Editing an antibody Fv against an Actinomycetes carrier domain-containing protein

The target is a carrier domain-containing protein from Actinomycetes.

Target sequence, which may be one domain of the protein: MDSTAIETTVRSVLADQGKLSEDAQAIAADADLYRAGMTSHASVNVMLGLEDEFDIEFPEERLTKATFTSVRSITEAVEAIQND

Starting Fv, numbered sequentially along each chain: VH: EVQLVESGGGLVQPGGSLRLSCAASGFTISGDIMNWVRQAPGKGLEWVGEIIPKFLEITTHYAESVKGRFTISRDDSKNSLYLQMNSLKTEDTAVYYCARTGIYGPSGDRQYGSVDPWGQGTTVTVSS VL: DIVMTQTPLSLSVTPGQPASISCKSSQSVVTKNGLRLLNWVLQKPGQSPQRLIYEVSNRASGVPDRFSGSGSGTDFTLKISRVEAEDVGVYYCMQTLDRLTFGQGTKLEIK

Co-folded model of the target and the binder:
Amino acid sequence: MDSTAIETTVRSVLADQGKLSEDAQAIAADADLYRAGMTSHASVNVMLGLEDEFDIEFPEERLTKATFTSVRSITEAVEAIQND
Amino acid sequence: EVQLVESGGGLVQPGGSLRLSCAASGFTISGDIMNWVRQAPGKGLEWVGEIIPKFLEITTHYAESVKGRFTISRDDSKNSLYLQMNSLKTEDTAVYYCARTGIYGPSGDRQYGSVDPWGQGTTVTVSS
Amino acid sequence: DIVMTQTPLSLSVTPGQPASISCKSSQSVVTKNGLRLLNWVLQKPGQSPQRLIYEVSNRASGVPDRFSGSGSGTDFTLKISRVEAEDVGVYYCMQTLDRLTFGQGTKLEIK
């Protein structure tokens, strides 16, 4: 699946689950989501939403705050998991 | 079968401290959201606080009425949850329950947000 | 916090008759991606709360099929098609989208 399609779905999950203070569709791909209002609880909801949308399981080594810090880091993690 | 068992309740004077324990069996406590919930005599259920699964950055959140006085912690080696209660007030008198918010269902299917099990509760009485 | 409002707060029901409990949330607890984060628990007299319904409409193991849950968005209903004596207790709705919050509880009694 191409990176643009993955990012589009990631932004949709963030819009629904991330509780961001900014528009998830407009936020910069490198912007810090936690500074934009995503809490630890919201990040669990985002992780579960991504697993559902992409039919994946995040491996334990990727379940870190760094993975969920930005649209870009999430997109890269999903892309890497799908290419396993 | 999954189970939670609270202990450590008792009678304590205002301003005192008490530590509650919640022992888990049948699941790994660090993998789910764990909650403390209390029920004052004759009243409804009131959320006290939570601890987030270990695989994310460890964080705790508290109800405003207990923030700064109560601390939730987890001991993975004992598969146990704790509630340290300091500066206790008469308003803290309640039965205290621990409860799990599951991330996955029993078969690994999405049952996210299901709250089960609940412990049997332990009674805290704050009185002169 | 997400405020959960239950009605009625008390029900007195003749055995064999239906009962219905309403729960309203201050914001949607059903996400666009299909997470349905509304639950019902029952606290029987002298007991701790126990799971009754999860994800709006799924009965927990051992819960009889006379219990059903329904709703969407912010409006939810628990129904008991034929109340039995063992159904007495306090019913709470609660949401798990964020920090747990509970309705006030609905006490079900047999008259």

All structures and binding effects here are computed predictions that only experiments could confirm.

With VH Y104V and VH Y112V, is binding to the target tightened or loosened?

Result: Seemingly neither. The mutant is predicted to match the starting design, which stays as the reference, meaning the best design so far and the base for each new mutant. VH Y104 hydrogen bonds to target E51, whereas valine only grazes target L63. At VH 112, valine rests against target L48 as tyrosine does. The contact of VH T59 with target S40 and the hydrogen bond from VL T31 to target Q17 also disappear, at no apparent net cost.

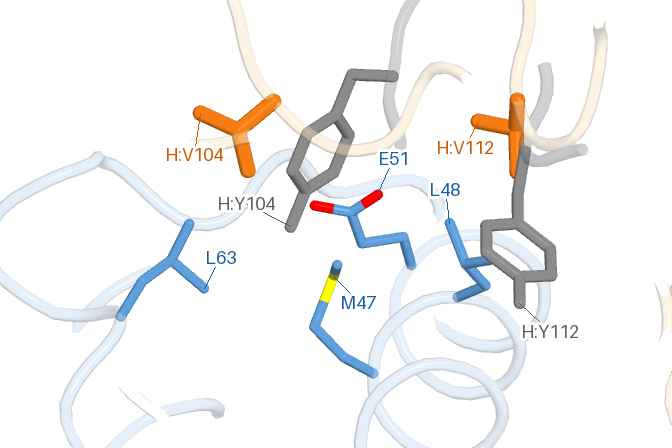
VH Y104V and Y112V with target M47, L48, E51 and L63, showing old side chains in gray, new ones in orange and target residues in blue. In every panel, a dashed line is a polar contact in that particular model; the text counts only contacts that most of the models share.

Would VH T59I with VH Y112N help or hurt the interaction with the target?

Result: Hurt, according to the prediction. In the reference, VH T59 lies against target S40 and VH Y112 against target L48. The mutant cannot be placed reliably on the target, so its contacts are unknown. Polar asparagine may be a poor partner for leucine, but the bulkier isoleucine could also be responsible.

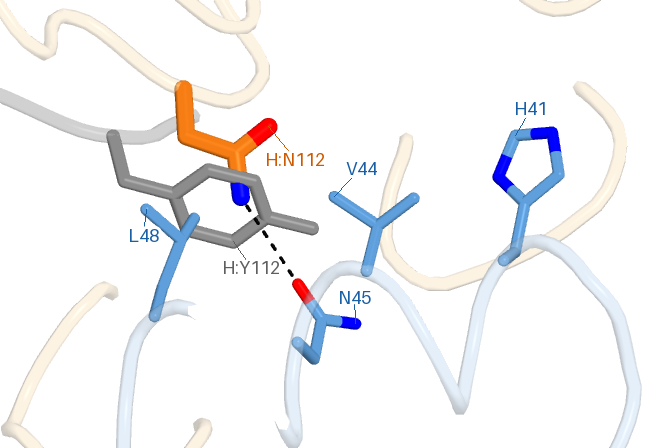
VH Y112N with target H41, V44, N45 and L48.

Is this binder improved by VH L56K?

Result: It appears not; predicted binding worsens. VH L56, in CDR-H2, makes a hydrophobic contact with V44 on a target helix, and with lysine no dependable binding arrangement emerges. A likely reason is the cost of bringing a charge against a nonpolar surface.

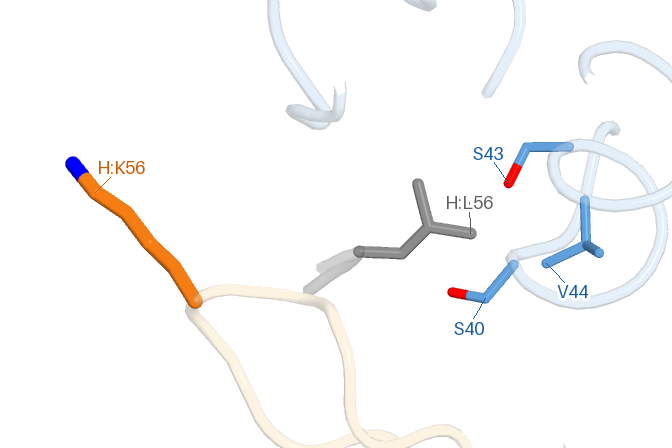
VH L56K with target S40, S43 and V44.

Would ordering VH R110Y give me a better binder than I have now?

Result: No, a worse binder is expected. VH R110, in CDR-H3, has no consistent target contact in the reference, and the tyrosine mutant has no trustworthy modelled complex. The edit removes a positive charge, but the contacts do not explain the loss.

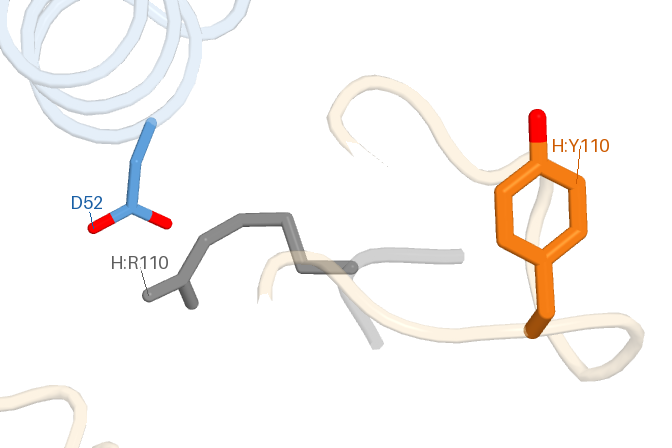
VH R110Y with target D52.

Can you tell me whether VH E50I damages the interface?

Result: Yes, binding is predicted to suffer. VH E50 only brushes target H41, yet the isoleucine mutant's position on the target becomes uncertain. Glutamate may give the histidine a polar neighbour that a hydrocarbon cannot replace, or it may help hold the antibody's own loops in shape.

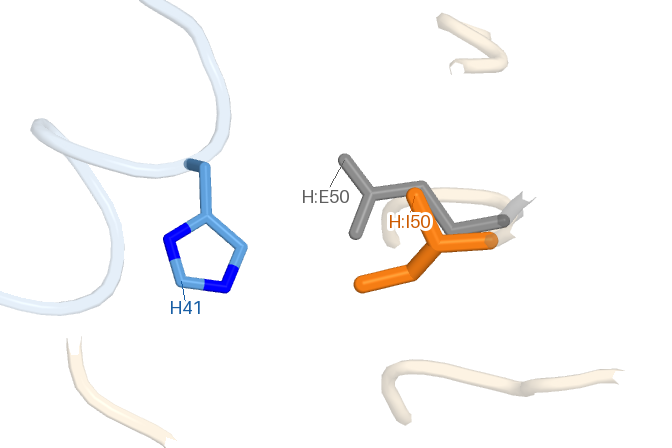
VH E50I with target H41.

With VH F55M and VL T31A, is binding tightened or loosened?

Result: Loosened, by the look of the prediction. VH F55 leans on target L63, while VL T31 touches target D16 and Q17 and hydrogen bonds to the latter. Methionine trades a rigid ring for a flexible chain, and alanine removes the hydroxyl. With no reliable structure for the mutant complex, either edit could be at fault.

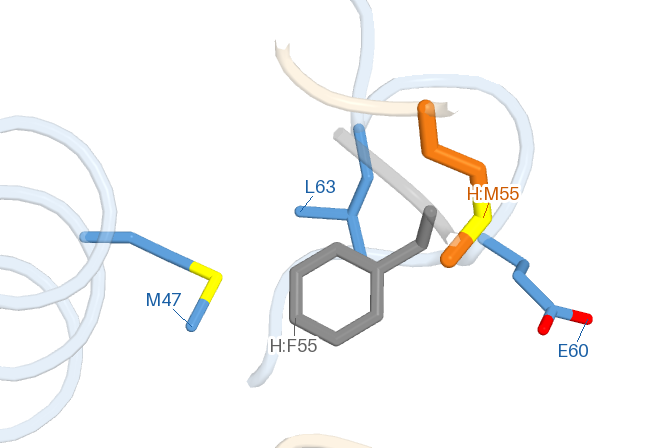
VH F55M with target M47, E60 and L63.

Would VH E50R with VH Y104A help or hurt?

Result: Hurt, as modelled, and no clear binding mode remains. Alanine cannot make the hydrogen bond from VH Y104 to target E51, but the first mutant gives up that bond without harm. Suspicion therefore leans toward the charge reversal at VH 50, beside target H41, although the pair does not isolate it.

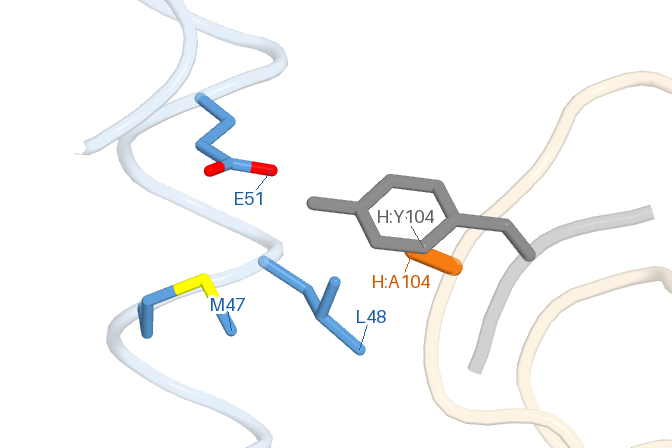
VH Y104A with target M47, L48 and E51.

Is the binder improved by VH R110H?

Result: It appears not; computed binding weakens. The arginine has no stable target partner to lose, and the histidine mutant cannot be positioned with confidence. Since tyrosine also does poorly here, arginine's charge may matter near this acidic target, though no direct contact in the reference shows it.

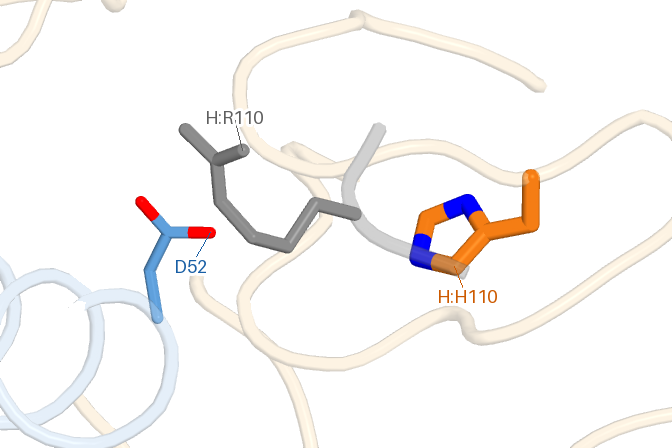
VH R110H with target D52.

Would ordering VH Y112V with VL T31S get me a better binder?

Result: No, a worse one is predicted, and how it would sit on the target is unresolved. Valine at VH 112 keeps the contact with target L48 in the first mutant, which points tentatively to VL T31S. Serine retains a hydroxyl but lacks threonine's methyl group, which may help it fit against target D16 and Q17.

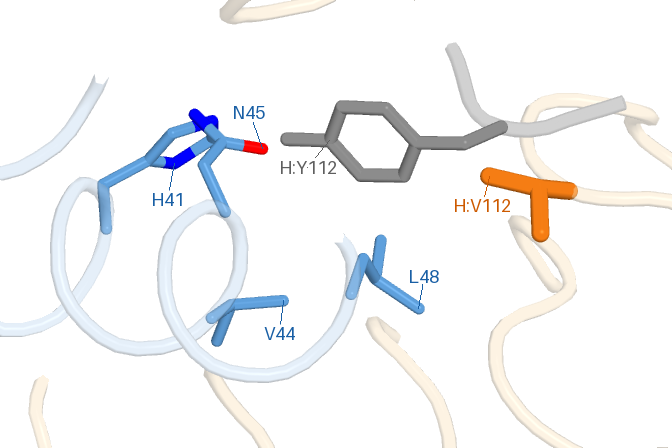
VH Y112V with target H41, V44, N45 and L48.

Can you tell whether VH L56Q with VL L35H damages the interface?

Result: Yes, binding is expected to suffer. In the reference, VH L56 meets target V44 and VL L35 just reaches target Q17; the mutant yields no convincing complex. Both edits make a leucine more polar. The outcome fits the preference for a nonpolar VH 56 suggested by lysine, though the VL edit may contribute.

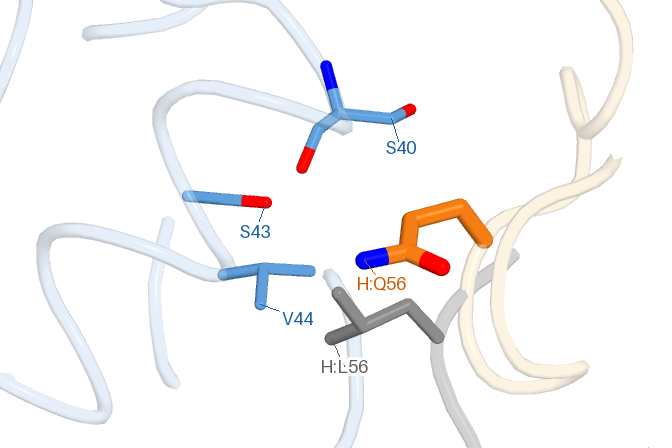
VH L56Q with target S40, S43 and V44.

With VL N33H, is binding to the target tightened or loosened?

Result: Tightened, and by a large predicted margin. VL N33, in CDR-L1, only skims target S12, V13, D16, D52 and E53. Histidine settles against target S12, V13, D16 and E53, and hydrogen bonds to E53 and to both the side chain and backbone of S12. Nearby, VL L35 gains contacts with target Q17 and N45.

The larger ring seems to fill a space that asparagine leaves open, offering a flat face for packing and nitrogens that can donate or accept hydrogen bonds. This mutant becomes the reference.

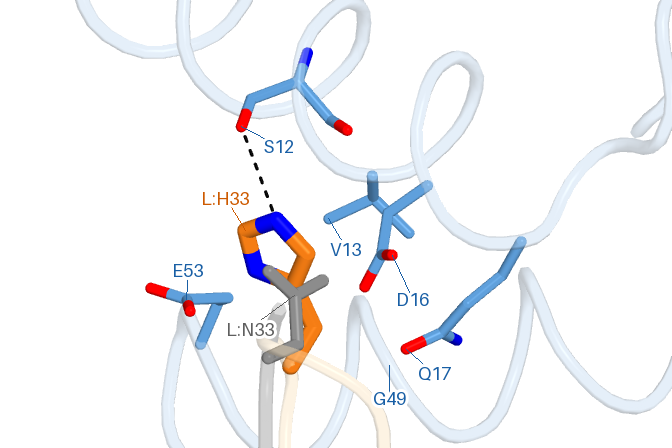
VL N33H with target S12, V13, D16, Q17, G49 and E53.

Would VH I52F with VH F55W help or hurt the interaction?

Result: Help, the prediction says. Phenylalanine at VH 52 keeps isoleucine's contacts with target S40 and H41 and adds V44. At VH 55, the old phenylalanine touches target M47 and L63. Tryptophan extends that footprint to target S43, V44, T64 and F68, and its backbone hydrogen bonds to the backbone of target K65.

Elsewhere, VH E50 closes on target H41, VH Y104 meets target E57, and VL R99 gains a backbone hydrogen bond to target H41, while VH I103 leaves target V44. Larger aromatic rings probably cover this mostly nonpolar patch more fully, though neither edit can take sole credit. Both join the reference.

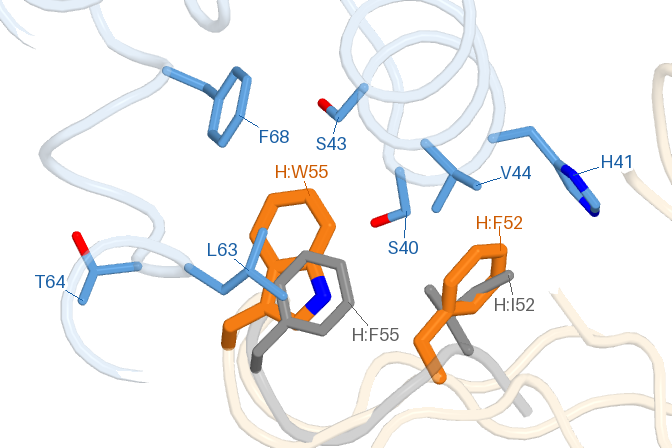
VH I52F and F55W with target S40, H41, S43, V44, L63, T64 and F68.

Is this binder improved by VH W55Y with VH I103V?

Result: It appears not; modelled binding worsens. Tyrosine keeps target L63, T64 and the backbone bond with K65, but loses S43, V44, M47 and F68. Valine at VH 103 scarcely reaches target M47 and L48, where isoleucine sits snugly. VH R110 gains a salt bridge with target E51, and VH Y104 parts from target E57. Both smaller side chains plausibly leave hydrophobic surface uncovered, and the reference stands.

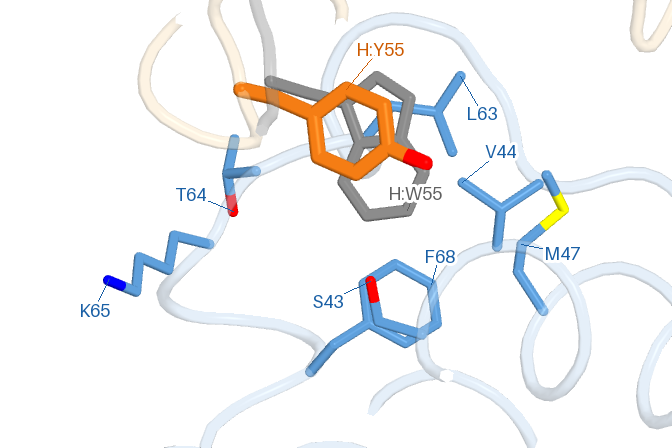
VH W55Y with target S43, V44, M47, L63, T64, K65 and F68.

Would ordering VH Y104T give me a better binder than the reference?

Result: No, an equivalent binder is predicted. Threonine gives up tyrosine's hydrogen bond to target E51 and its contact with target E57, and only lightly touches target L63. VH I103 regains target V44, while VH W55 loses target S43. The tyrosine's contacts seem to bring little net benefit. The edit is not carried forward.

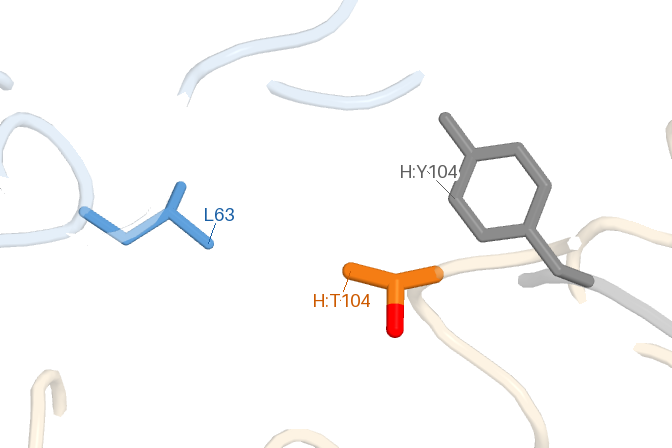
VH Y104T with target L63.

Could you tell me whether VH I58Y with VH Y104G damages the interface?

Result: No, the pair is predicted to benefit binding. Neither isoleucine nor tyrosine at VH 58 holds a contact with the target, and glycine at VH 104 gives up target E51 and E57. The gains appear nearby in CDR-H3, where VH I103 meets target V44 and VH P106 rests against target E60 and L63.

Glycine may allow a loop shape that valine and threonine do not, but an indirect effect of VH Y58 is also possible. Both edits pass into the reference.

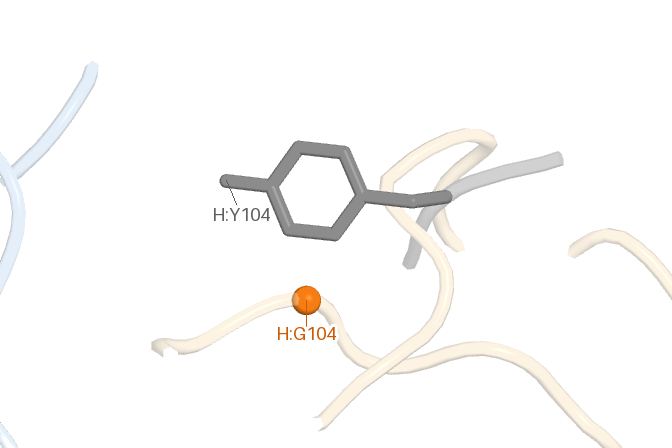
VH Y104G, with no target residue close enough to be drawn.

With VH L56K and VH Y112D, is binding tightened or loosened?

Result: Loosened greatly, by the look of the prediction. In the current reference, VH L56 lies against target S40 and VH Y112 against target L48. The mutant has no credible placement. Both edits bring charges to positions that pack against the same target helix, where shedding water is probably costly. The lysine is already unfavorable alone in the starting design, and the aspartate's share is unknown.

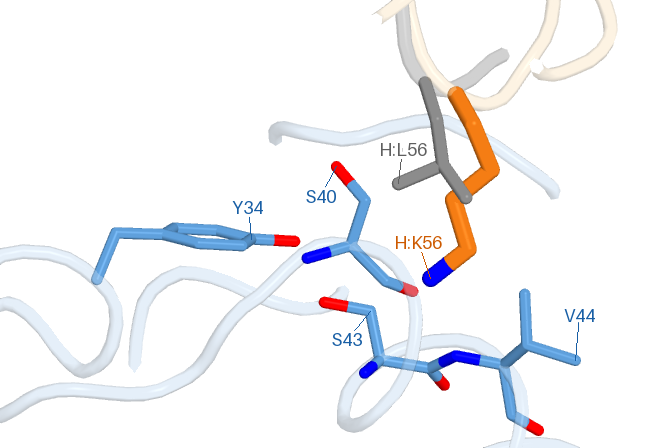
VH L56K with target Y34, S40, S43 and V44.

Would VH Y112V with VL R99P help or hurt?

Result: Neither, really, as computed. Valine again preserves the contact with target L48, suggesting that a modest nonpolar side chain can serve here. Proline at VL 99 sits against target H41, which arginine only grazes, but the pair brings no overall gain and is not kept.

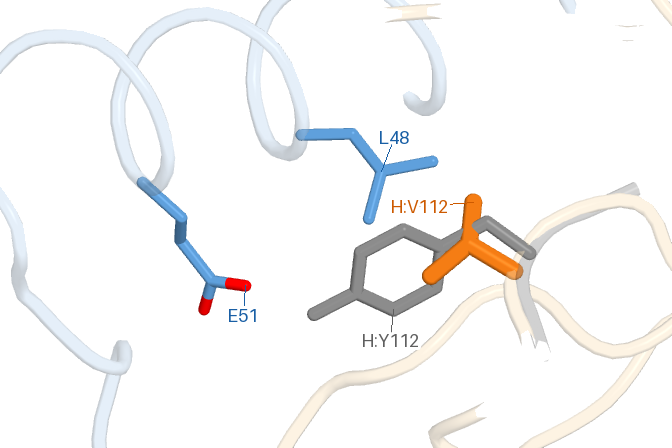
VH Y112V with target L48 and E51.

Is this binder improved by VH S107N?

Result: It appears not; predicted binding stays about the same. VH S107 hydrogen bonds to target E60, whereas asparagine finds no lasting partner, and VH P106 loses target E60 and L63. The contacts do not explain why these losses cost so little. The reference is unchanged.

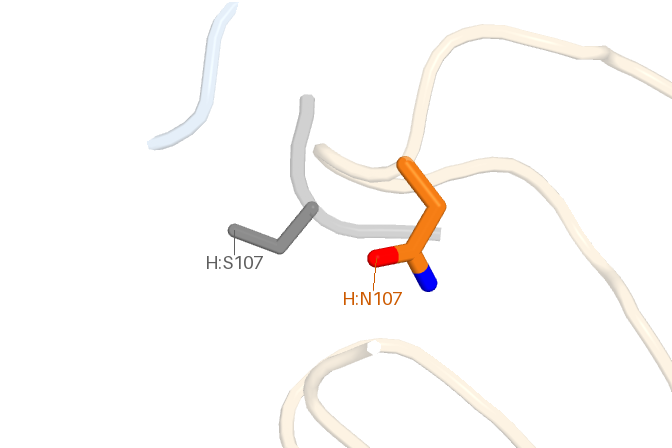
VH S107N, with no target residue near enough to be drawn.

The best design overall carries VL N33H together with VH I52F, F55W, I58Y and Y104G. It is predicted to bind far better than the start, with a confidently modelled interface.

Final sequence: VH: EVQLVESGGGLVQPGGSLRLSCAASGFTISGDIMNWVRQAPGKGLEWVGEIFPKWLEYTTHYAESVKGRFTISRDDSKNSLYLQMNSLKTEDTAVYYCARTGIGGPSGDRQYGSVDPWGQGTTVTVSS VL: DIVMTQTPLSLSVTPGQPASISCKSSQSVVTKHGLRLLNWVLQKPGQSPQRLIYEVSNRASGVPDRFSGSGSGTDFTLKISRVEAEDVGVYYCMQTLDRLTFGQGTKLEIK

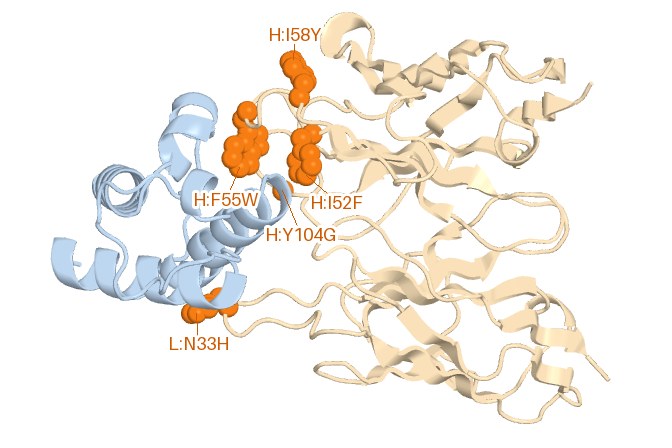
The whole final complex, with the target in pale blue, the binder in pale orange and side chains that differ from the start as orange spheres.

In VL, the predictions favor a side chain at position 33 that both packs and hydrogen bonds. Histidine there, spanning target S12 and E53, gives the clearest gain from a single edit. Around it, VL T31 and K32 hold target Q17 and D16 respectively, VL L35 lies against target Q17, N45 and L48, and the VL L97 backbone bonds to target N45.

In VH, they favor broad nonpolar coverage of target V44, M47, L48, L63 and F68. That means large aromatics at VH 52 and 55, isoleucine at VH 103, and tyrosine or, in some combinations, valine at VH 112, with leucine kept alongside at VH 56. Glycine at VH 104 is favored when paired with tyrosine at VH 58. Polar contacts border this patch: VH E50 hydrogen bonds to target H41, VH E57 forms a salt bridge with target K65, and VH R110 forms another with target E57.

The predictions argue against lysine at VH 56 and against replacing VH E50 or R110, however loosely those two touch the target at first. On the less certain evidence of paired edits, they also discourage glutamine at VH 56, asparagine or aspartate at VH 112, and smaller side chains at VH 55, VH 103 and VL 31.